A binder to this bacterial acylphosphatase faced a problem of mixed chemistry. The site combined a helix bearing both charged and nonpolar side chains with a strand edge whose backbone offered hydrogen bonds. Covering such a surface means shielding its hydrophobic parts while replacing the water around its polar ones.

Target sequence: MKAFHAFIEGEVQGVGFRYATLGRARLLGIQGWVRNTQDDEVEVWAQGEEGALASFLEWLHRGPVYAEVRNVRCTWREPRGDYSSFEIAF

Starting nanobody sequence: EVQLVESGGGVVQPGGSLRLSCAASGFTIGTANMYWYRQAAGIERELIASIYKGGDLNYVKSVKGRFTISRDNSENTMYLQMNSLRAEDTGLYYCAKFNLGIPLKPGNTTDDFFYWGQGTLVTVSS

Predicted starting complex, target first:
């Protein structure tokens, strides 16, 4: 079990990013959350198996078709709490 | 071991063209997603263009229509053709490849998730 905390920068709000992230995370068996920030970014906390997390992180650099991802600031972290699913947070 | 070496930077006038190269070793370039980043003085590196292993391309708005990313698998090299250069295109240009085999430690950051080249300098001066 590994974790990362990421901020996605670019034209990433209002383009279905959170919904696409939810779907991708569920496909990969990743727990955590995604939310929009007040700085026009998308923030993700992700926990799961190392290979699945690497695949998820790579996908976050692309995002859904109408997104324009310019940077992903990511830090590996110790897993926190027991997440049972991946959810959109407020 | 994976290595990336950028070349082709130089000084050009506004409206000019340059072609950057990213020579790869230690992996087959067509099997990986590849990225171009640029860094102007005093700001963070930003992603400007991507070529995915399936052949899809992506560009940020500031370069779309002016820059073209491509690769030549026989030369194991990625290219960035830069046309209609502007003063704001001045910066250090890096190629990058996602490092999927990184040992994952708490505190590792974005720079640890990529293999980076040394960068090649592009200066657009009037």
């Amino acid at each position: 079990m590994k974790a990362f905390h990421a901020f996605i920068e670019g034209e990433v709000q209002g383009v279905g990013f959170r919904y696409a992230t939810l779907g991708r995370a569920r496909l990969l068996g990743i727990q955590g959350w995604v939310r929009n920030t007040q700085d026009d970014e998308v923030e993700v906390w992700a926990q799961g198996e190392e290979g699945a997390l690497a695949s998820f992180l790579e996908w976050l650099h692309r995002g859904p078709v109408y997104a324009e991802v310019r940077n992903v600031r990511c830090t590996w972290r110790e897993p926190r709490g027991d997440y049972s699913s991946f959810e959109i947070a407020f | 071991e994976v290595q990336l070496v950028e070349s082709g930077g130089g000084v050009v006038q506004p409206g000019g063209s340059l072609r950057l190269s990213c020579a790869a070793s230690g992996f087959t370039i067509g099997t990986a997603n590849m990225y171009w980043y640029r860094q102007a003085a005093g700001i963070e590196r930003e992603l400007i263009a991507s070529i995915y292993k399936g052949g899809d391309l992506n560009y940020v708005k500031s370069v779309k229509g002016r820059f073209t990313i491509s690769r030549d698998n026989s030369e194991n090299t990625m290219y960035l053709q830069m046309n209609s250069l502007r003063a704001e295109d001045t910066g250090l240009y890096y190629c990058a490849k996602f490092n999927l085999g990184i040992p994952l430690k708490p505190g590792n950051t974005t720079d640890d998730f990529f293999y980076w080249g040394q960068g090649t300098l592009v200066t657009v001066s009037s």

Residues are numbered sequentially along each chain, not by an antibody scheme. Binding was never measured, and every structure and outcome here was computed.

The first design changed the binder's phenylalanine 98 to arginine, proline 106 to leucine and threonine 110 to valine, and the prediction was far worse binding. Within CDR3, Phe98 had rested on target Leu57, Glu58 and His61, Pro106 had met target Arg77 and Glu78, and Thr110 had hydrogen-bonded to the target backbone at Val72 and Cys74. No reliable complex emerged, and the starting sequence remained the working design.

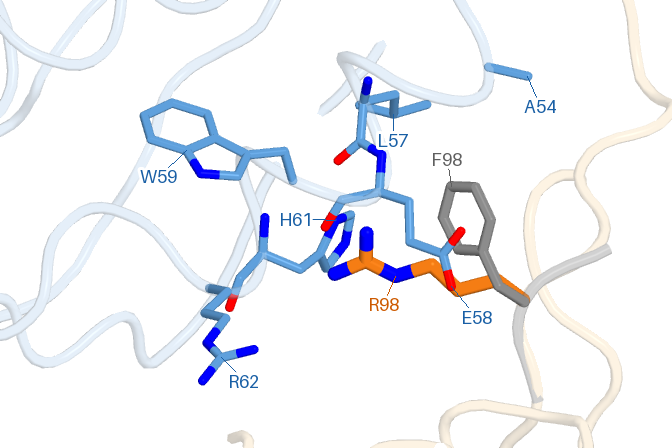
Phenylalanine 98 (gray) to arginine (orange), overlaid on the earlier pose, with target residues including Leu57, Glu58 and His61 in blue. Each close-up shows one of several predicted models, with close polar atoms joined by dashes; the description keeps to bonds found in a majority of the models.

Following mutation of asparagine 33 to serine, tyrosine 52 to phenylalanine and lysine 105 to serine, the nanobody was predicted to bind more weakly. Asn33 had hydrogen-bonded to target Glu58, Tyr52 had lain against target Arg62, and Lys105 had grazed target Trp76. Serine may have been too short to reach Glu58, but the pose was uncertain.

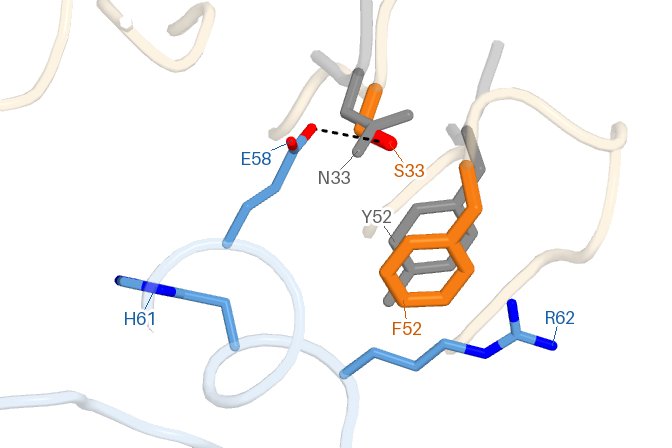
Tyrosine 52 to phenylalanine and asparagine 33 to serine, near target Glu58, His61 and Arg62.

Asparagine 58 to arginine was likely a large improvement in modelled affinity. The CDR2 asparagine had made no consistent contact, whereas arginine hydrogen-bonded to the backbone of target Arg62, Gly63 and Pro64 and lay against Arg62 and Val65. Its long reach and hydrogen-bond donors suit the carbonyls exposed at a helix end, which apparently outweighed repulsion from Arg62. This became the working design.

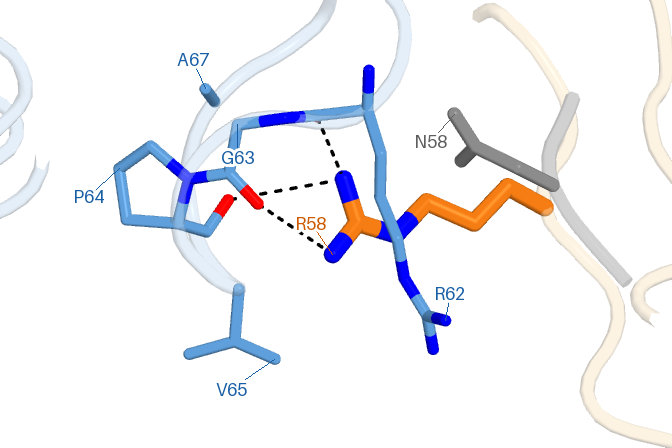
Asparagine 58 to arginine, beside target Arg62, Gly63, Pro64 and Val65.

The variant with threonine 110 to tyrosine showed a large loss in computed affinity. Threonine had engaged the target strand at Val72 and Cys74, using both its hydroxyl and its backbone. Tyrosine gave no dependable pose, probably because its bulky ring held the hydroxyl too far out to serve the same purpose.

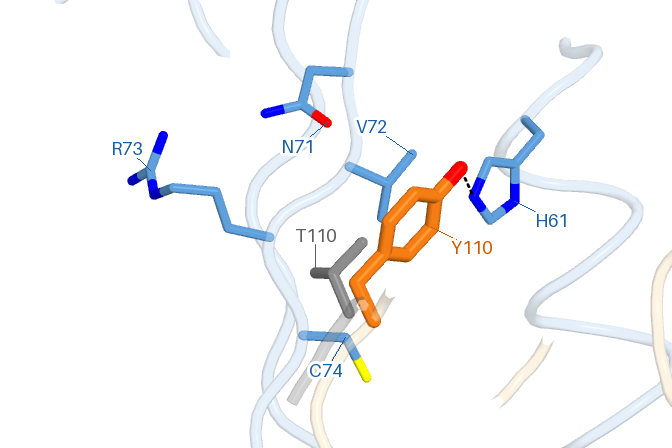
Threonine 110 to tyrosine, near target Val72, Arg73 and Cys74.

Should arginine 58 be changed to lysine, phenylalanine 98 to isoleucine and glycine 107 to tyrosine, recognition was expected to deteriorate sharply. These mutations replaced the arginine at the target's helix end, the ring on target Leu57 and Glu58, and a glycine paired with the backbone of target Trp76. The binder could not be placed reliably, and any of them might have been responsible.

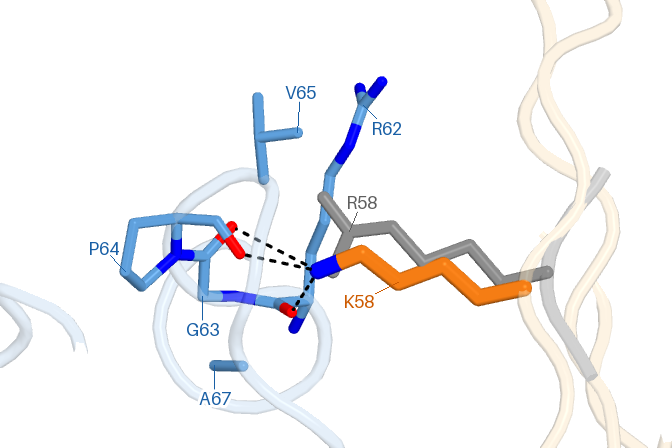
Arginine 58 to lysine, beside target Arg62, Gly63 and Pro64.

The model suggested that tyrosine 52 to phenylalanine, leucine 57 to threonine and phenylalanine 113 to tyrosine together greatly hindered recognition. Binder position 52 still met target Arg62, and binder position 57 still had no steady partner. Tyr113 kept target Leu57 and Cys74 but exchanged packing on Trp76 for a hydrogen bond. Among other shifts, binder Asp56 lost its salt bridge to target Arg62, a possible contributor.

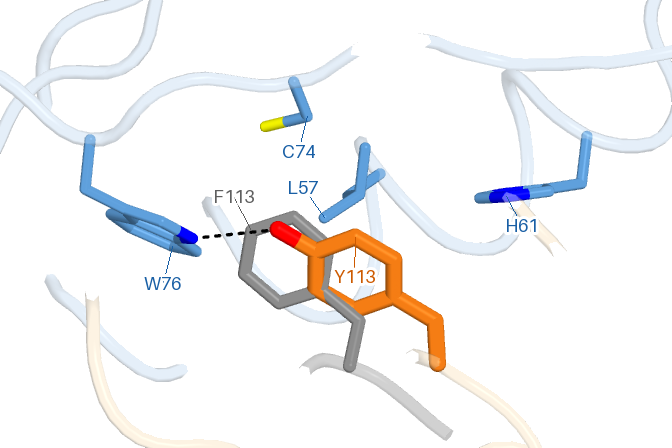
Phenylalanine 113 to tyrosine, near target Leu57, Cys74 and Trp76.

For tyrosine 52 to aspartate, phenylalanine 98 to lysine and leucine 100 to lysine, the predicted verdict was far worse. All the original side chains had packed along the target helix, Leu100 against Ala54. No trustworthy pose remained, consistent with the cost of burying charges in place of rings and hydrocarbon.

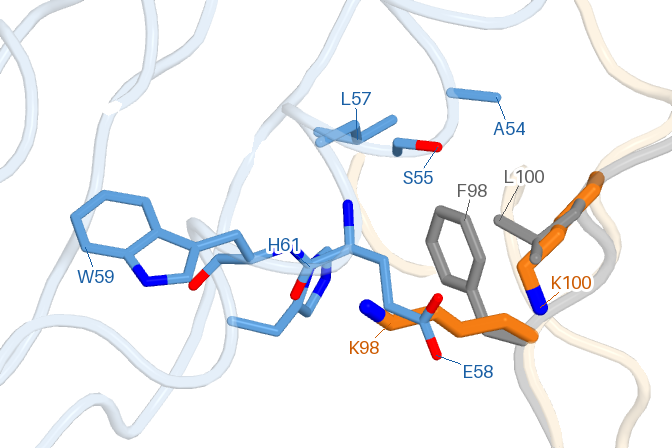
Phenylalanine 98 and leucine 100 each to lysine, overlaid on the earlier pose near target Ala54, Leu57 and Glu58.

After mutation of phenylalanine 113 to tryptophan, modelled binding was about as strong as before. The larger ring retained target Leu57 and Trp76 but lost Cys74. There appeared to be room for extra bulk without any reward for it, so the working design kept phenylalanine.

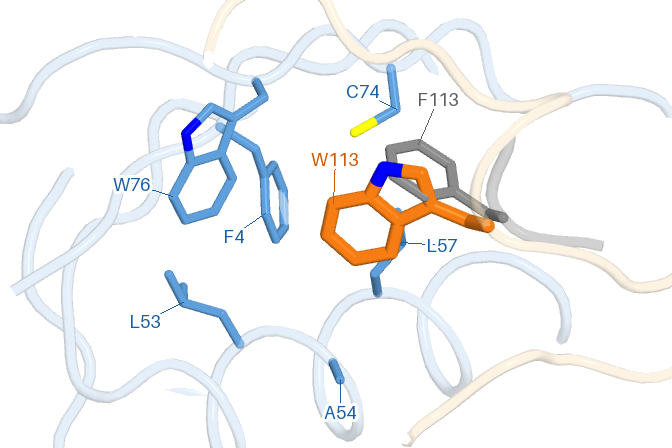
Phenylalanine 113 to tryptophan, near target Leu57, Cys74 and Trp76.

Phenylalanine 113 to proline was predicted to be a severe setback. Proline met target His61 in place of Leu57, Cys74 and Trp76. Although new hydrogen bonds formed elsewhere, binder Leu47 lost its backbone bond to target Arg70, and binder Asp56 its salt bridge. Proline's constrained backbone may have shifted the whole fit.

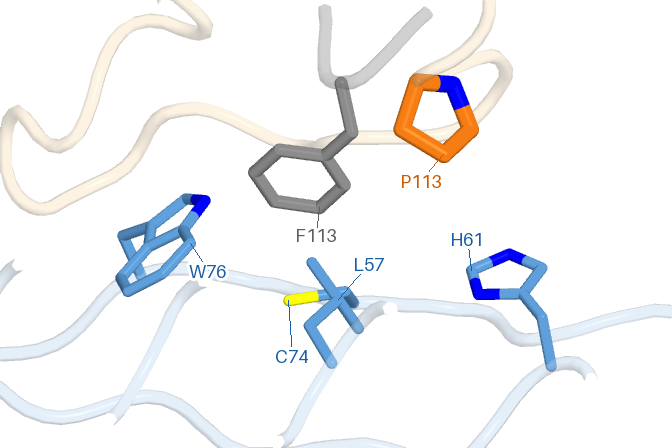
Phenylalanine 113 to proline, near target Leu57, His61 and Trp76.

A design combining phenylalanine 98 to serine, leucine 104 to tryptophan and glycine 107 to arginine registered a large loss in predicted affinity. It removed a ring from the target helix and enlarged residues that had contacted target Trp76. Lost packing and crowding were both plausible, but there was no reliable pose to distinguish them.

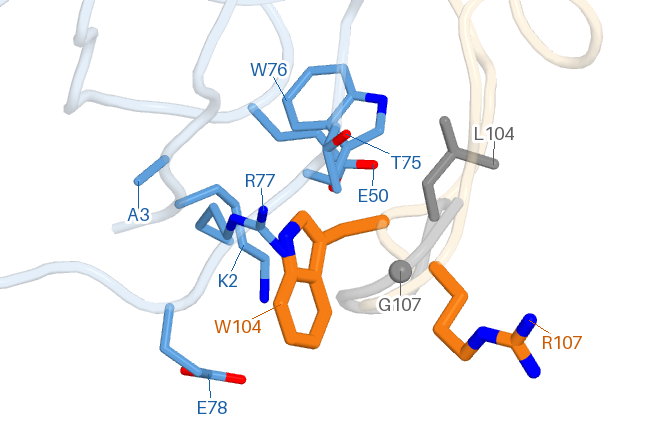
Leucine 104 to tryptophan and glycine 107 to arginine, near target Lys2, Glu50 and Trp76.

Were threonine 109 changed to isoleucine, recognition was expected to decline steeply. Threonine had only brushed target Cys74 and Thr75, and isoleucine still brushed Cys74, while binder Pro106 lost contact with target Arg77. These small differences did not explain so large an effect.

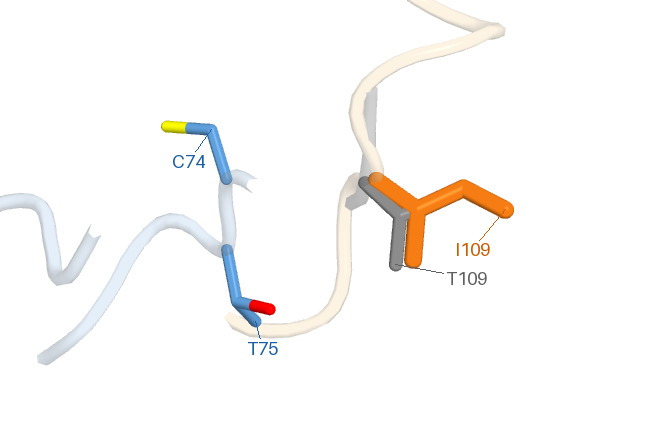
Threonine 109 to isoleucine, beside target Cys74 and Thr75.

The model indicated that phenylalanine 98 to tyrosine hindered recognition. The ring stayed on target Leu57 and Glu58, and the hydroxyl gained a hydrogen bond to the backbone of target Ala54. A buried hydroxyl must give up its water, and the new bond may not have repaid that cost.

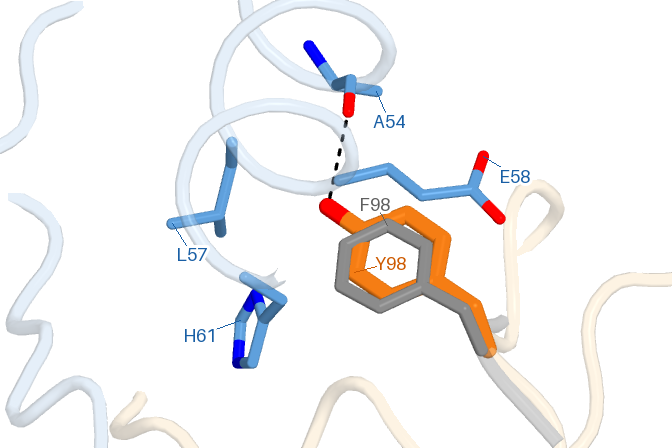
Phenylalanine 98 to tyrosine, near target Ala54, Leu57 and Glu58.

For asparagine 33 to lysine, isoleucine 102 to histidine and phenylalanine 113 to tryptophan, the computed call was far worse. Asn33 had hydrogen-bonded to target Glu58, and Ile102 had skimmed target Glu50; their replacements could not be placed with confidence. Since Trp113 alone had been tolerated, suspicion fell on the other mutations or on the combination.

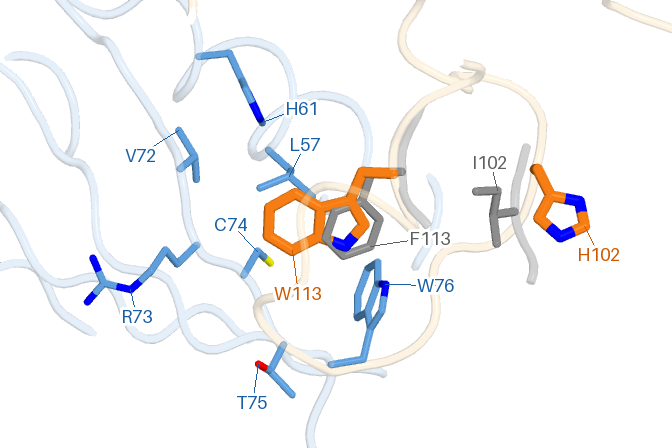
Phenylalanine 113 to tryptophan and isoleucine 102 to histidine, overlaid on the earlier pose with target Leu57, Cys74 and Trp76.

Following asparagine 108 to leucine, phenylalanine 113 to leucine and phenylalanine 114 to methionine, the nanobody was predicted to bind more strongly. Leu108 kept the backbone bond to target Trp76 and added packing against it. Leu113 retained only Trp76, and Met114 gave up target His61, which binder Phe98 now touched. Binder Arg58 lost its bond to target Pro64. Better nonpolar cover of Trp76 may have helped, although no mutation was isolated. All three entered the working design.

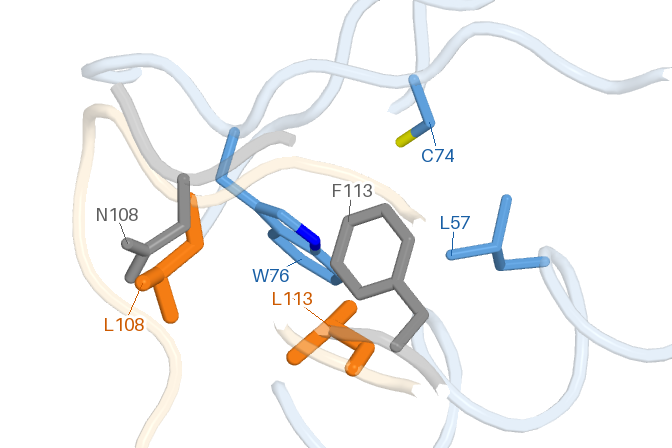
Asparagine 108 and phenylalanine 113 each to leucine, near target Leu57, Cys74 and Trp76.

Leucine 100 to phenylalanine was likely an improvement in computed binding. Both residues rested on target Ala54, but alanine's small side chain leaves space on a helix surface that a broad ring may have covered more fully. Phe100 was carried forward.

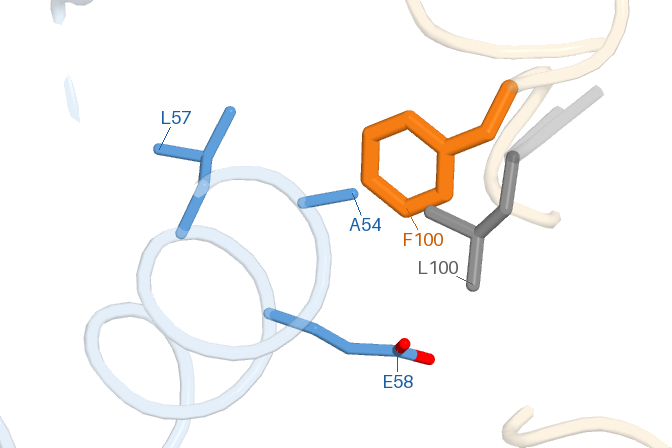
Leucine 100 to phenylalanine, near target Ala54, Leu57 and Glu58.

The variant with leucine 108 to valine showed essentially no change in predicted affinity. Valine preserved both the backbone bond and the packing at target Trp76, although binder Leu104 lost a hydrogen bond to target Lys2. Either aliphatic residue seemed adequate, and leucine stayed.

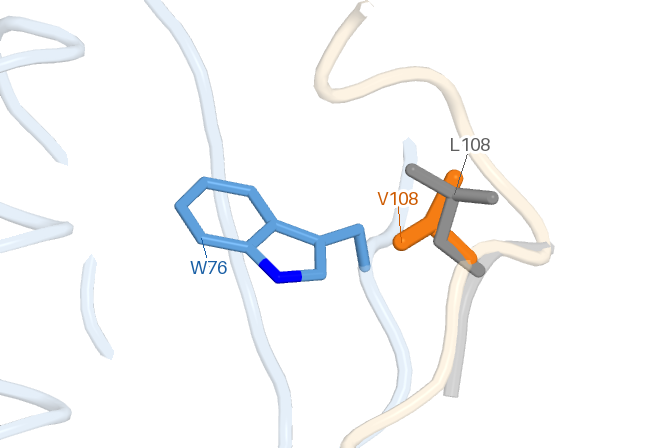
Leucine 108 to valine, beside target Trp76.

Should phenylalanine 98 be changed to methionine, leucine 108 to phenylalanine and leucine 113 to isoleucine, recognition was expected to deteriorate. Positions 98 and 108 kept their partners, but Ile113 only grazed target Leu57 and Trp76. Looser packing there was one possible cause, and loss of the ring at 98 another.

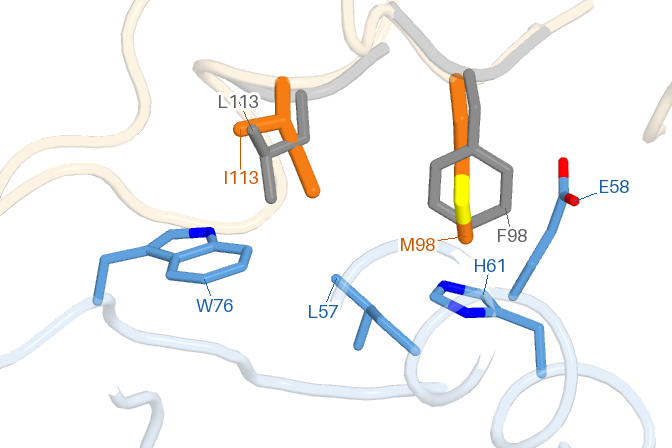
Phenylalanine 98 to methionine and leucine 113 to isoleucine, near target Leu57, His61 and Trp76.

The model suggested that phenylalanine 100 to threonine impaired recognition. The smaller, more polar residue lost contact with target Ala54. The order of phenylalanine, then leucine, and the setback with threonine implied that this position rewarded nonpolar bulk.

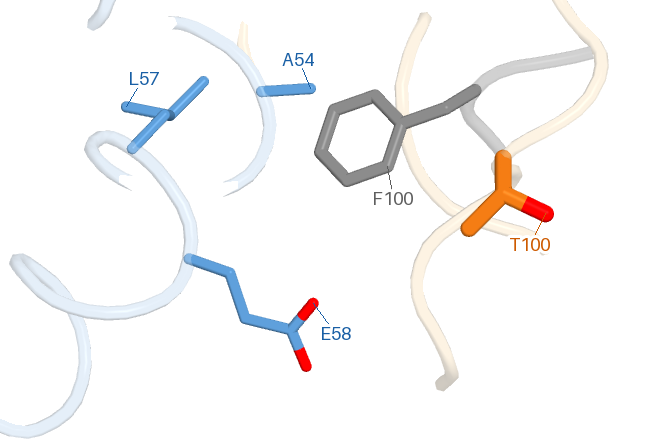
Phenylalanine 100 to threonine, near target Ala54, Leu57 and Glu58.

For leucine 104 to isoleucine, the prediction was no appreciable difference. Both isomers lay against target Glu50 and Trp76 and hydrogen-bonded through their backbone to target Lys2, so the branch point apparently mattered little. The working design kept leucine.

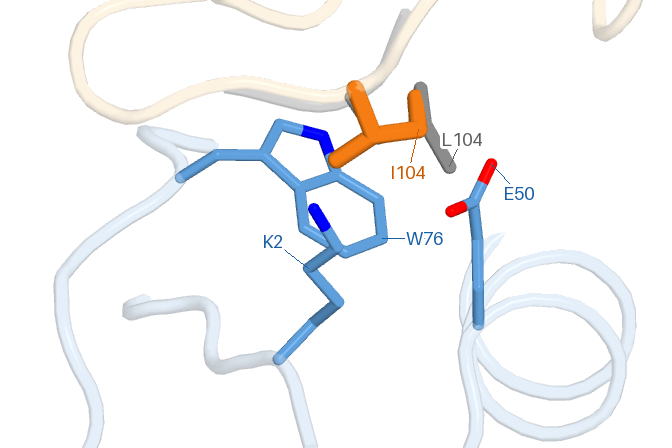
Leucine 104 to isoleucine, near target Lys2, Glu50 and Trp76.

The best design overall differed from the start by Arg58, Phe100, Leu108, Leu113 and Met114. It was predicted to bind far better, with a confidently modelled interface.

Final sequence: EVQLVESGGGVVQPGGSLRLSCAASGFTIGTANMYWYRQAAGIERELIASIYKGGDLRYVKSVKGRFTISRDNSENTMYLQMNSLRAEDTGLYYCAKFNFGIPLKPGLTTDDLMYWGQGTLVTVSS

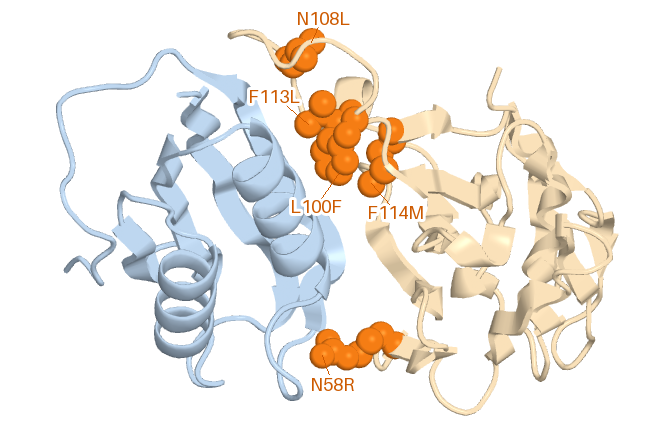
The final complex, with the target pale blue, the binder pale orange and the mutated side chains as orange spheres.

The predictions favored a binder that engaged both helix and strand. At the helix, they preferred Arg58 for the backbone of target Arg62 and Gly63, Phe98 against target Leu57, Glu58 and His61, and Phe100 over target Ala54. Binder Asn33, Tyr52 and Asp56 added contacts there, although none was tested alone. At the strand, they favored the binder's threonines at 109 and 110, with backbone pairing through positions 107, 108 and 110. Target Trp76 was best surrounded by nonpolar side chains at binder positions 104, 108 and 113, with some latitude in shape.

The single mutations that the predictions counted against were tyrosine at 98 or 110, threonine at 100, isoleucine at 109 and proline at 113. Designs that put charges in place of the binder's hydrophobic helix contacts also fared poorly in the model, though always with several mutations at once.